# Fitting an antibody to an HMA domain

How can a binder grip a surface where acidic side chains, exposed backbone and hydrophobic patches lie close together? Covering nonpolar groups is favorable, but polar groups that lose their water need new partners. That is the problem posed by this HMA domain-containing protein from Rubrobacteraceae.

Target sequence: MPDVTFLVSDFAGAEESEKLERALTRLEFVDLVNVDAEKGLIAVSYEGGEAELGRIESAIEEAGHTAEPSPGADPDVG

Starting antibody Fv: VH: EVQLQQSGPELVKPGASVKISCKTSGYDIILYPTYWVKQSLGKSLEWIGGNLLGLGVTTYKQFFKGKATLTVDKSSSTAYMELRSLTSEDSAVYYCARNGNPYVNAMAFWGQGTSVTVSS VL: DIVMTQSQKFMSTSVGDRVSVTCKSSQNVYNNVAWYQQKPGQSPKALIYSASNRLSGVPDHFTGSGSGTDFTLTISNVQSADLAEYFCQQSRKRPRTFGGGTKLEIK

The two are predicted to dock like this:
């Protein structure tokens, strides 16, 4: 089960964070969500692969944020 | 560079407890789960569980609930696994590990392993 | 729990040969399978993620294939450095589970 943390540079407040959390938890393959507005982090636990990750990223972008997964040692996938 | 450095070998008696450390460097420990894996001599790898700090949860394979306790000290970037009520069945090499980037769903980074030997 | 079965516990081969290590899951795991190499006395090393993608630095004579329930790691042009044990792992559902391993011996 993949776990991903996104870096998000600007949250407008607690109301926006709650809306995003609800939008992500409505996805049928999402298990857990945590939105940390103070640190600019969105953490998601989900079932699936690249397609499901893409849907999570789209939901974040539709909520008005740029989705940028946390960096790692492996090659940049763009 | 990403590194996971584990504490040294343990020789312990049945019924005792042991606490294994996994000091991480080269990344922020909150951004990546820390997984733990058991490998008994001549046997396969067995996933124990993980600290999912970004999510604020700790997950366990059912068998290891009550046997293992997984914690993290964020200030030292160190993950810990405590094994309690040790028996000879707990003798194994224990690893901590981390996934690659979010698009690479494999445990790409491993500690060197900690040997635990339970003998009377 | 999803059971990952590697029916071949041991395989013996020669340098230059082609070998295939197989892995079956007890239920559909789509492409959520990784392969690991473990040389004697060392930690596991990830080779393949998402069934067929090589990690950075992994030689191209390692090829992963399969989807659903049947997965294969193919080692073409086997080299002496490929002496190791190979494990499949599914990451579709918790708990993550490993296959029993396949030990490759080089003649």
């Amino acid at each position: 089960m993949p776990d991903v943390t996104f870096l998000v540079s600007d949250f407008a407040g607690a109301e926006e964070s709650e809306k995003l959390e609800r939008a992500l938890t409505r996805l049928e393959f999402v298990d857990l969500v945590n939105v940390d507005a103070e640190k600019g982090l969105i953490a998601v636990s989900y079932e699936g692969g690249e397609a499901e990750l893409g849907r999570i990223e789209s939901a974040i972008e539709e909520a008005g944020h740029t989705a940028e997964p946390s960096p790692g040692a492996d090659p940049d996938v763009g | 560079e990403v590194q996971l450095q584990q504490s040294g070998p343990e020789l312990v008696k049945p019924g005792a407890s042991v606490k294994i450390s996994c000091k991480t460097s080269g990344y922020d420990i909150i951004l990546y789960p820390t997984y733990w894996v058991k490998q008994s001599l001549g046997k396969s790898l067995e996933w124990i569980g993980g600290n999912l700090l970004g999510l604020g949860v700790t997950t366990y394979k059912q068998f290891f609930k009550g046997k293992a306790t997984l914690t993290v000290d964020k200030s030292s970037s160190t993950a810990y696994m405590e094994l309690r009520s040790l028996t000879s069945e707990d003798s194994a090499v224990y690893y901590c590990a981390r996934n690659g980037n979010p698009y690479v769903n494999a445990m790409a980074f491993w500690g060197q392993g900690t040997s635990v030997t339970v003998s009377s | 729990d999803i059971v990952m079965t590697q029916s071949q516990k041991f395989m013996s081969t020669s340098v230059g040969d082609r070998v295939s290590v197989t892995c079956k899951s007890s239920q559909n795991v789509y492409n959520n399978v990784a392969w690991y190499q473990q040389k004697p006395g060392q930690s596991p090393k990830a080779l393949i993620y998402s069934a067929s993608n090589r990690l950075s630095g992994v030689p191209d004579h390692f090829t992963g294939s399969g989807s659903g329930t049947d997965f294969t790691l193919t080692i073409s042009n086997v080299q002496s450095a490929d002496l190791a044990e190979y494990f499949c792992q599914q990451s579709r559902k918790r708990p993550r589970t490993f296959g029993g391993g396949t030990k490759l011996e080089i003649k």

All structures and outcomes here come from computation, not from experiment. HC and LC mark the binder's heavy and light chains, each numbered sequentially; unmarked residues belong to the target. Each variant is built on and compared with the best design so far, replacing it only by ranking higher.

## HC Y35F + LC R94H

What follows from removing a hydroxyl and trading arginine for histidine?

Prediction: The pair is expected to hurt. HC Phe35 cannot keep the tyrosine's hydrogen bond to Asp3. LC His94 rests against Pro2, giving up salt bridges to Asp3 and Asp31 and a hydrogen bond to Ser45. Leaving these acids without their partners probably explains the loss.

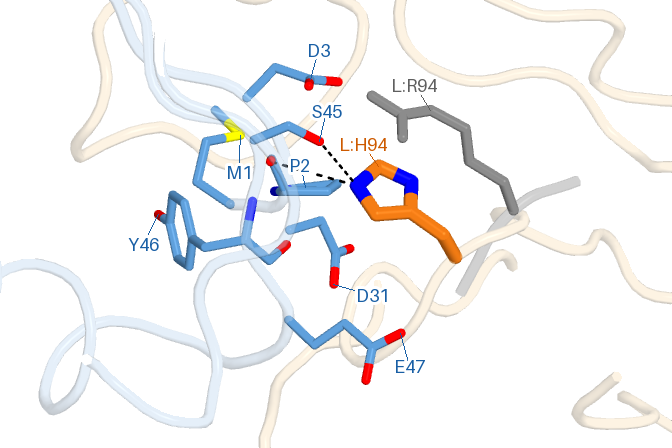
LC R94H near Asp3, Asp31 and Ser45, with the old side chain gray, the new one orange and target residues blue. Only one of the repeated predictions is pictured each time, with dashes for its possible hydrogen bonds; the text goes by what most predictions agree on, which may be fewer bonds.

## HC L55F + HC N101L

How do two more hydrophobic side chains fare?

Prediction: The variant ranks far lower, with no reliable pose. HC Leu55 normally lies across the strand residues Leu32, Val33, Ala43, Val44 and Ser45, while HC Asn101 touches Gly72. Either replacement could disturb the fit.

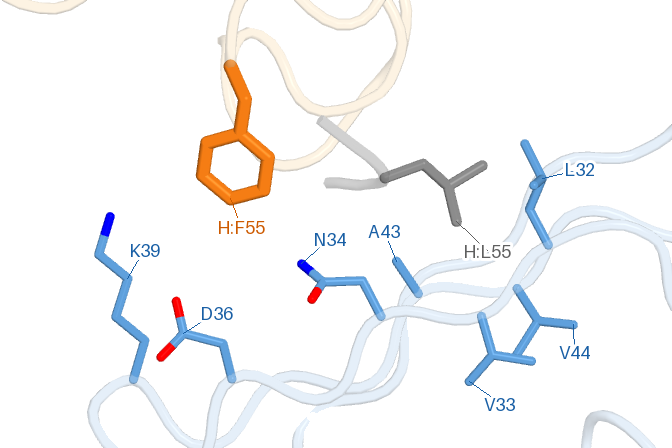
HC L55F, overlaid on the earlier pose, near Leu32, Val33 and Ala43.

## HC L52R + LC S56Y

Does an added arginine, together with a tyrosine, suit this acidic target?

Prediction: Together they are predicted to be severely damaging, and the binding mode becomes uncertain. HC Leu52 sits against Asp3, whereas LC Ser56 only grazes Pro75. Arginine complements the acid's charge but may be too long here.

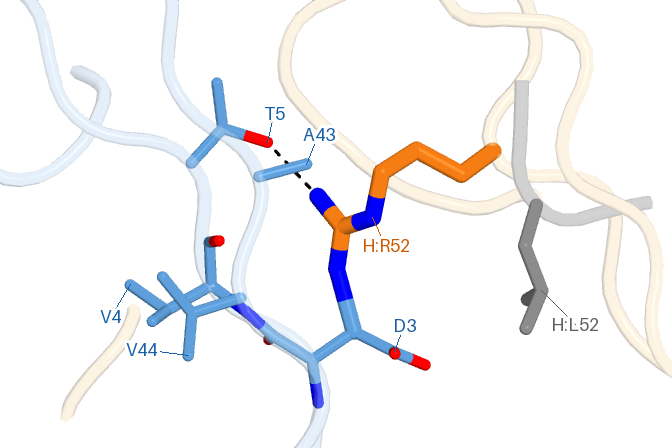
HC L52R near Asp3, Val4 and Thr5.

## HC P102R

What happens when a CDR-H3 proline becomes arginine?

Prediction: Predicted affinity rises, and the substitution is kept. HC Pro102 touches Val4 and Pro69. HC Arg102 instead lies along Val4, Phe6 and Leu53, forms a salt bridge with Glu57 and hydrogen-bonds to the Glu68 backbone. Its nonpolar stem and charged tip seem well matched to this mixed surface.

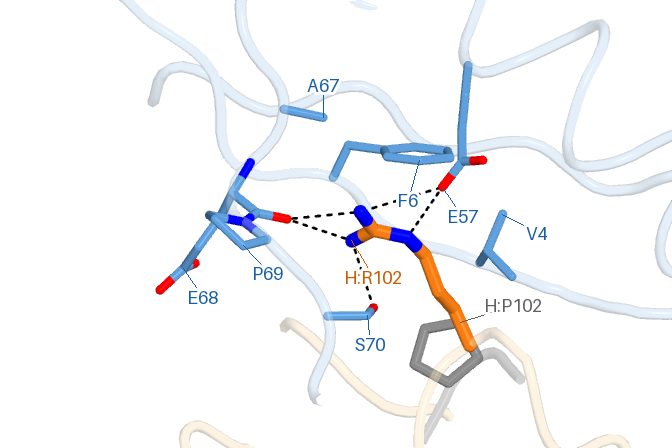
HC P102R near Val4, Phe6, Glu57 and Glu68.

## HC L52F + HC V57N

Can CDR-H2 take an aromatic ring and an amide?

Prediction: The pair is predicted to diminish binding sharply, leaving no dependable pose. HC Val57 has no stable target contact to lose, so suspicion falls on the ring replacing HC Leu52 beside Asp3, though an effect on loop shape remains possible.

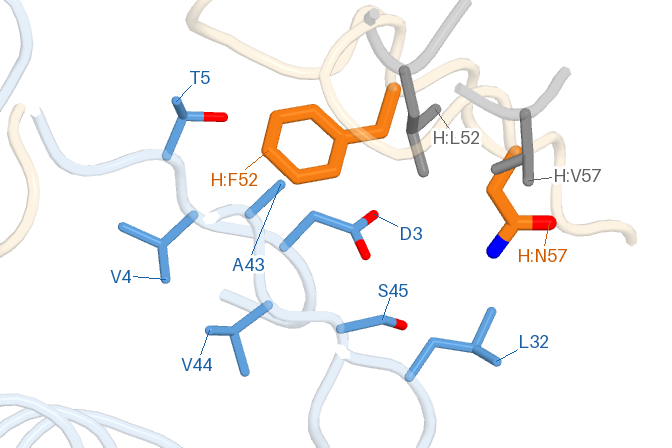
HC L52F + HC V57N near Asp3, Thr5 and Ala43.

## HC L55S + HC R102I

What if one position turns polar and another nonpolar?

Prediction: Predicted affinity falls steeply, and the pose shifts. HC Ser55 leaves the leucine's strand patch and merely brushes Asn34. HC Ile102 touches Val4, Leu53 and Pro69 but cannot bond to Glu57 or Glu68. Both losses plausibly contribute.

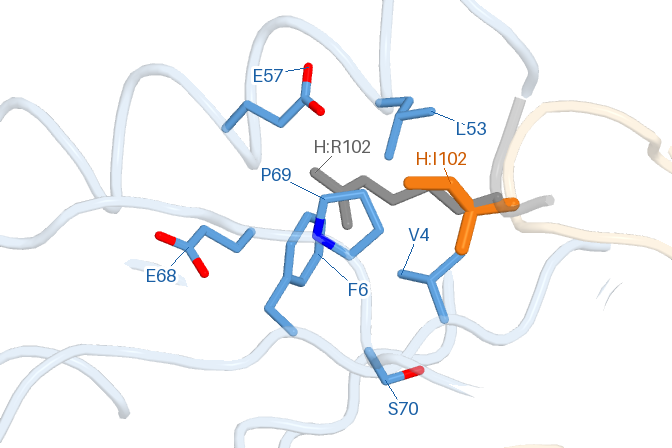
HC R102I near Val4, Leu53, Glu57 and Pro69.

## LC R54L + LC R96Y

What is the effect of replacing two light-chain arginines?

Prediction: The change is predicted to be advantageous, and both substitutions carry forward. LC Arg96 scarcely reaches Met1 and Pro2, whereas LC Tyr96 packs against both and hydrogen-bonds to Asp3. LC position 54 makes no lasting contact either way. The tyrosine is the likelier contributor, although this pair cannot establish that.

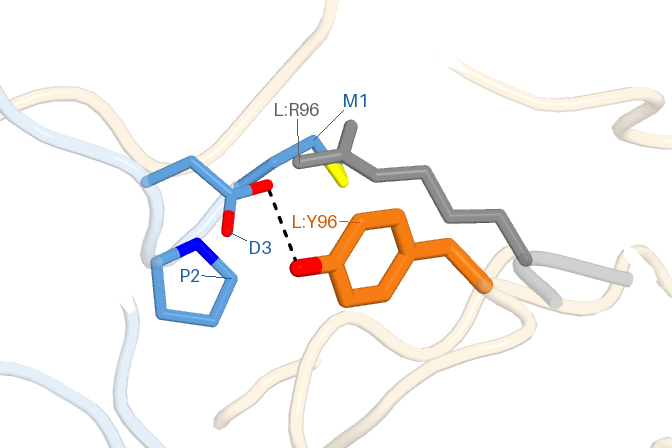
LC R96Y near Met1, Pro2 and Asp3.

## HC G54S + LC R92I

How does the design respond to a new serine and an isoleucine?

Prediction: This variant ranks higher and becomes the best design so far. HC Ser54 keeps the backbone hydrogen bond to Asn34 and adds packing and a hydrogen bond with Thr5. LC Ile92 retains the packing and backbone bond with Gly48 but gives up a salt bridge to Glu52. That bridge appears dispensable, though the credit cannot be divided.

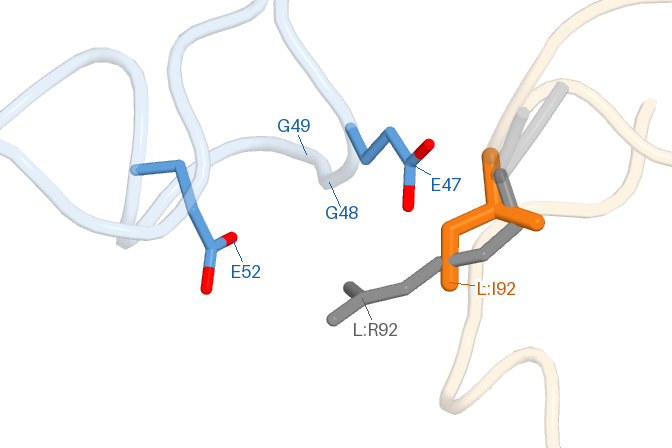
LC R92I near Glu47, Gly48 and Glu52.

## LC L54G + LC S91D

How do a glycine and an aspartate fare in the light chain?

Prediction: They are expected to hurt badly. LC Asp91 largely loses the serine's packing on Met1, HC Asn99 releases Met1, and the bridge from HC Arg102 to Glu57 disappears. Negative charge may be unwelcome here. LC Gly54 remains out of contact but could loosen its loop.

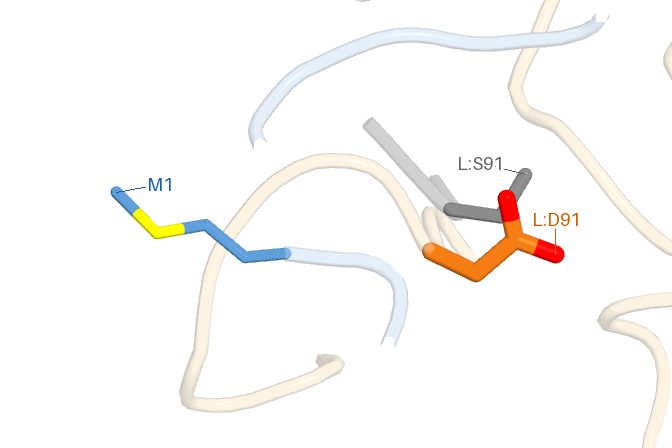
LC S91D near Met1.

## HC L52K + HC N105Y

What do a lysine in CDR-H2 and a tyrosine in CDR-H3 bring?

Prediction: Predicted affinity falls sharply, and no pose is convincing. The variant replaces HC Leu52 beside Asp3 and HC Asn105, which packs against Met1 and bonds to its backbone. Either larger side chain could crowd the target's N-terminal end.

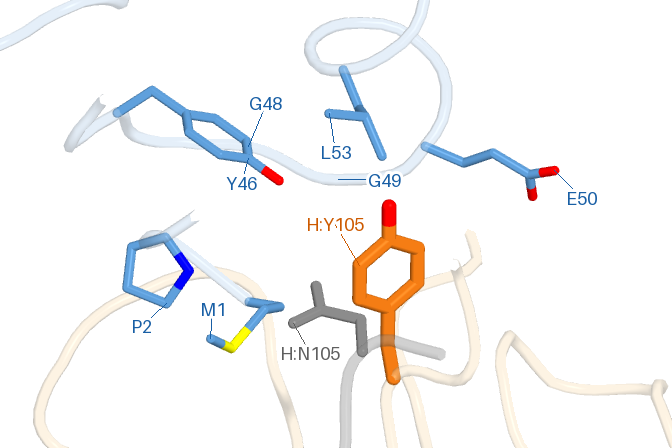
HC N105Y near Met1, Pro2 and Tyr46.

## HC Y27N + HC Y103A

Can the heavy chain spare two tyrosines?

Prediction: Their removal is predicted to be very damaging. HC Tyr103 covers Leu53, Glu57 and Val77 and hydrogen-bonds to Glu57; alanine keeps none of this. HC position 27 has no stable contact in either form, so the missing CDR-H3 ring is the more direct explanation.

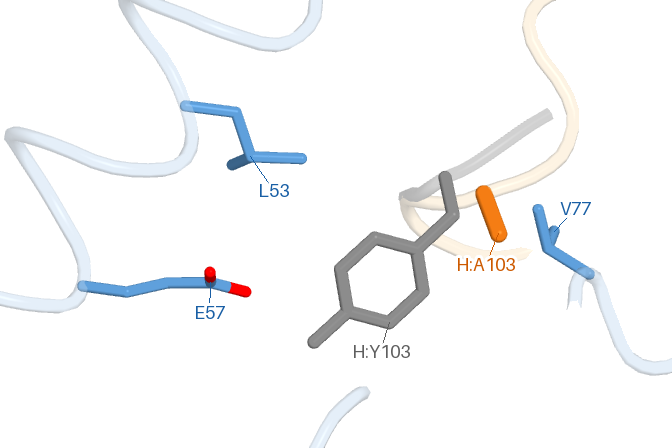
HC Y103A near Leu53, Glu57 and Val77.

## HC G26F + LC Q89Y

What about adding an aromatic ring to each chain?

Prediction: The variant ranks much lower. HC Phe26 only skims Gly72 and Ala73, where glycine makes no steady contact. LC Tyr89 loses the glutamine's contact with Met1, as do HC Tyr35, HC Asn99 and HC Met107, suggesting a disrupted pocket.

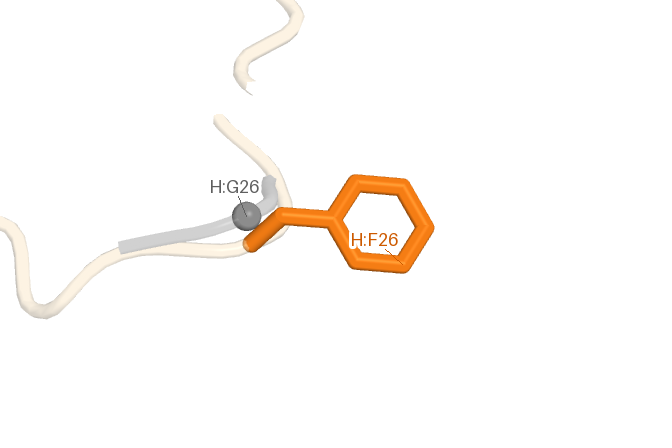
HC G26F, with no target residue close enough to be drawn.

## HC L55Q + HC A106E

How do a glutamine and a glutamate affect the heavy chain?

Prediction: They are predicted to diminish binding greatly, with no trustworthy pose. Glutamine puts a polar group on the patch covered by HC Leu55. Glutamate brings bulk and charge where HC Ala106 just reaches Met1. Either could be responsible.

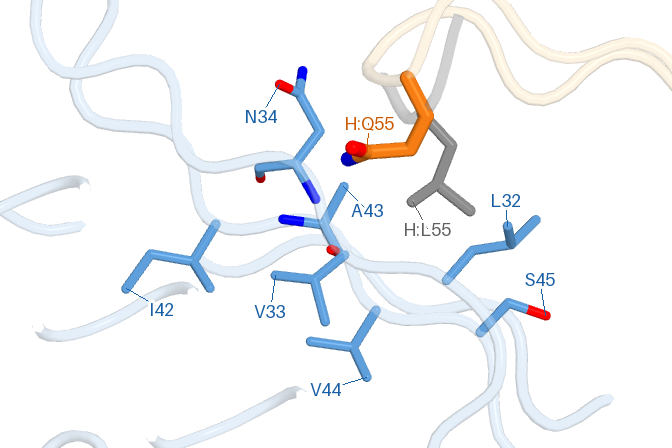
HC L55Q, overlaid on the earlier pose, near Leu32, Ala43 and Ser45.

## HC L31E

What happens when a CDR-H1 leucine becomes acidic?

Prediction: Predicted affinity falls. HC Leu31 packs against Leu7, while HC Glu31 touches Pro71 instead. The variant probably pays for exchanging a hydrophobic pairing for a charge with no partner.

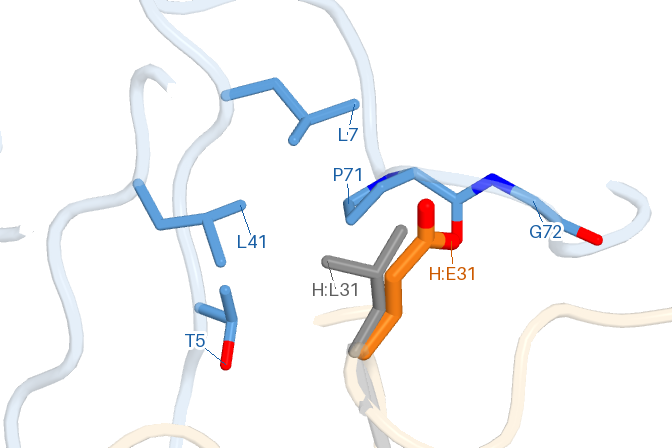
HC L31E near Leu7 and Pro71.

## LC S56N

Does it matter whether this CDR-L2 position holds serine or asparagine?

Prediction: The swap is predicted to be tolerated, ranking about the same, so serine stays. LC Ser56 touches Asp76, whereas LC Asn56 only brushes Asp76 and Gly78. This contact with the target's tail seems to matter little.

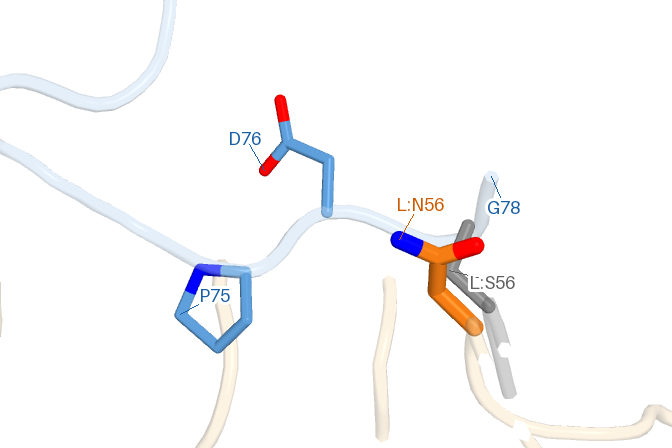
LC S56N near Pro75, Asp76 and Gly78.

## LC Y96R

What if the original arginine returns?

Prediction: The reversal is expected to hurt considerably. LC Arg96 hardly touches Met1, losing the tyrosine's packing on Met1 and Pro2 and its bond to Asp3. HC Tyr35 and HC Asn99 also release Met1, and a regained bridge from LC Lys93 to Glu47 does not compensate. This single substitution isolates the tyrosine's value in the current design.

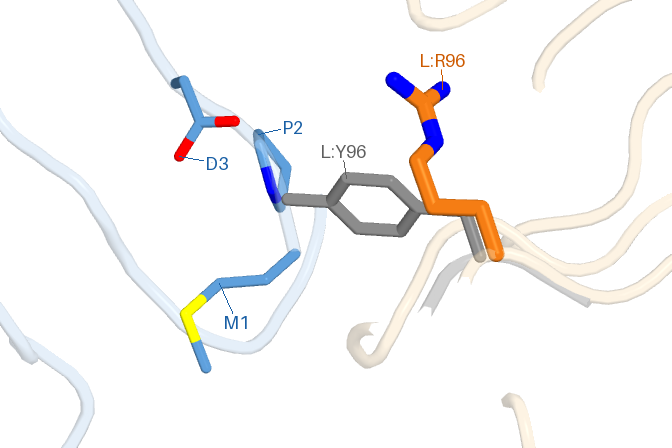
LC Y96R near Met1, Pro2 and Asp3.

## HC Y35R + HC F109Y

How do a new positive charge and an extra hydroxyl perform?

Prediction: The variant ranks far lower. HC Arg35 forms a salt bridge with Asp3, replacing the tyrosine's hydrogen bond, but loses packing on Met1. HC Tyr109 rests on Pro75, where phenylalanine only grazes Ala73. The new charge pair may be a poor substitute for the ring.

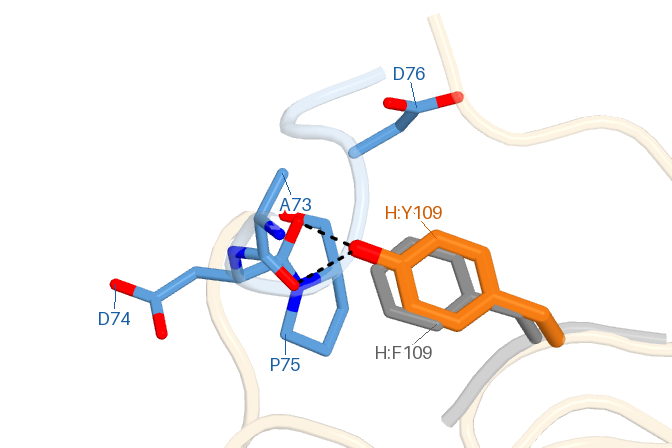
HC F109Y near Ala73 and Pro75.

## HC L55Q + HC N99D

How does this glutamine fare alongside an aspartate?

Prediction: The combination is predicted to be strongly damaging. HC Gln55 hydrogen-bonds to Ser45 and the backbones of Leu32, Asn34 and Ala43, but covers less of the leucine's patch. HC Asp99 keeps the asparagine's contacts with Met1, while LC Arg94 loses its bond to Ser45. The cost of stripping water from the new polar groups may outweigh their bonds.

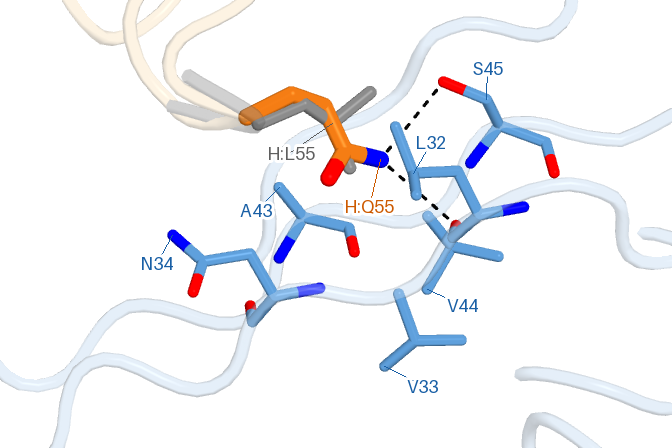
HC L55Q near Leu32, Asn34, Ala43 and Ser45.

## What this target wants

The best design overall carries HC G54S + HC P102R + LC R54L + LC R92I + LC R96Y. It ranks far higher than the start, and its modelled interface is confident.

Final sequence: VH: EVQLQQSGPELVKPGASVKISCKTSGYDIILYPTYWVKQSLGKSLEWIGGNLLSLGVTTYKQFFKGKATLTVDKSSSTAYMELRSLTSEDSAVYYCARNGNRYVNAMAFWGQGTSVTVSS VL: DIVMTQSQKFMSTSVGDRVSVTCKSSQNVYNNVAWYQQKPGQSPKALIYSASNLLSGVPDHFTGSGSGTDFTLTISNVQSADLAEYFCQQSIKRPYTFGGGTKLEIK

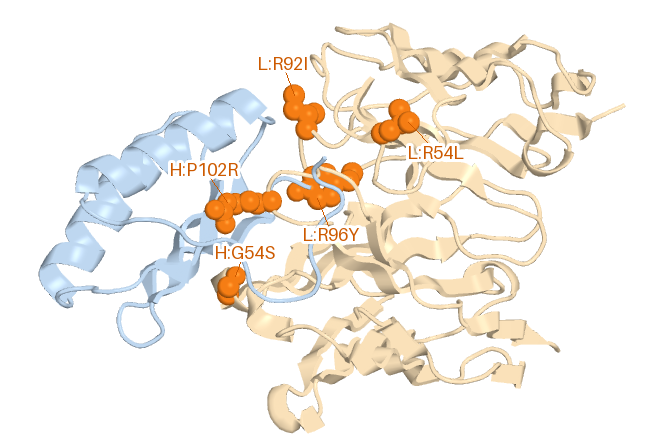
The final complex, with the target pale blue, the binder pale orange and side chains changed from the start as orange spheres.

The predictions favor enclosing Met1 and supplying partners for Asp3. LC Tyr96 and HC Tyr35 do both with a ring and a hydroxyl, while LC Arg94 bridges Asp3 and Asp31. Around Glu57, they favor HC Arg102 and HC Tyr103, which combine packing with polar bonds.

They also favor leucine at HC 31 against Leu7, at HC 52 beside Asp3 and at HC 55 on the strand patch, with a small hydroxyl at HC 54 near Thr5. Evidence for the last three positions comes only from paired substitutions.

The predictions argue against extra bulk at HC 52, crowding or new acids around Met1, and trading hydrophobic cover for polar groups. A nearby target acid is not reason enough to add arginine, because the whole side chain has to fit.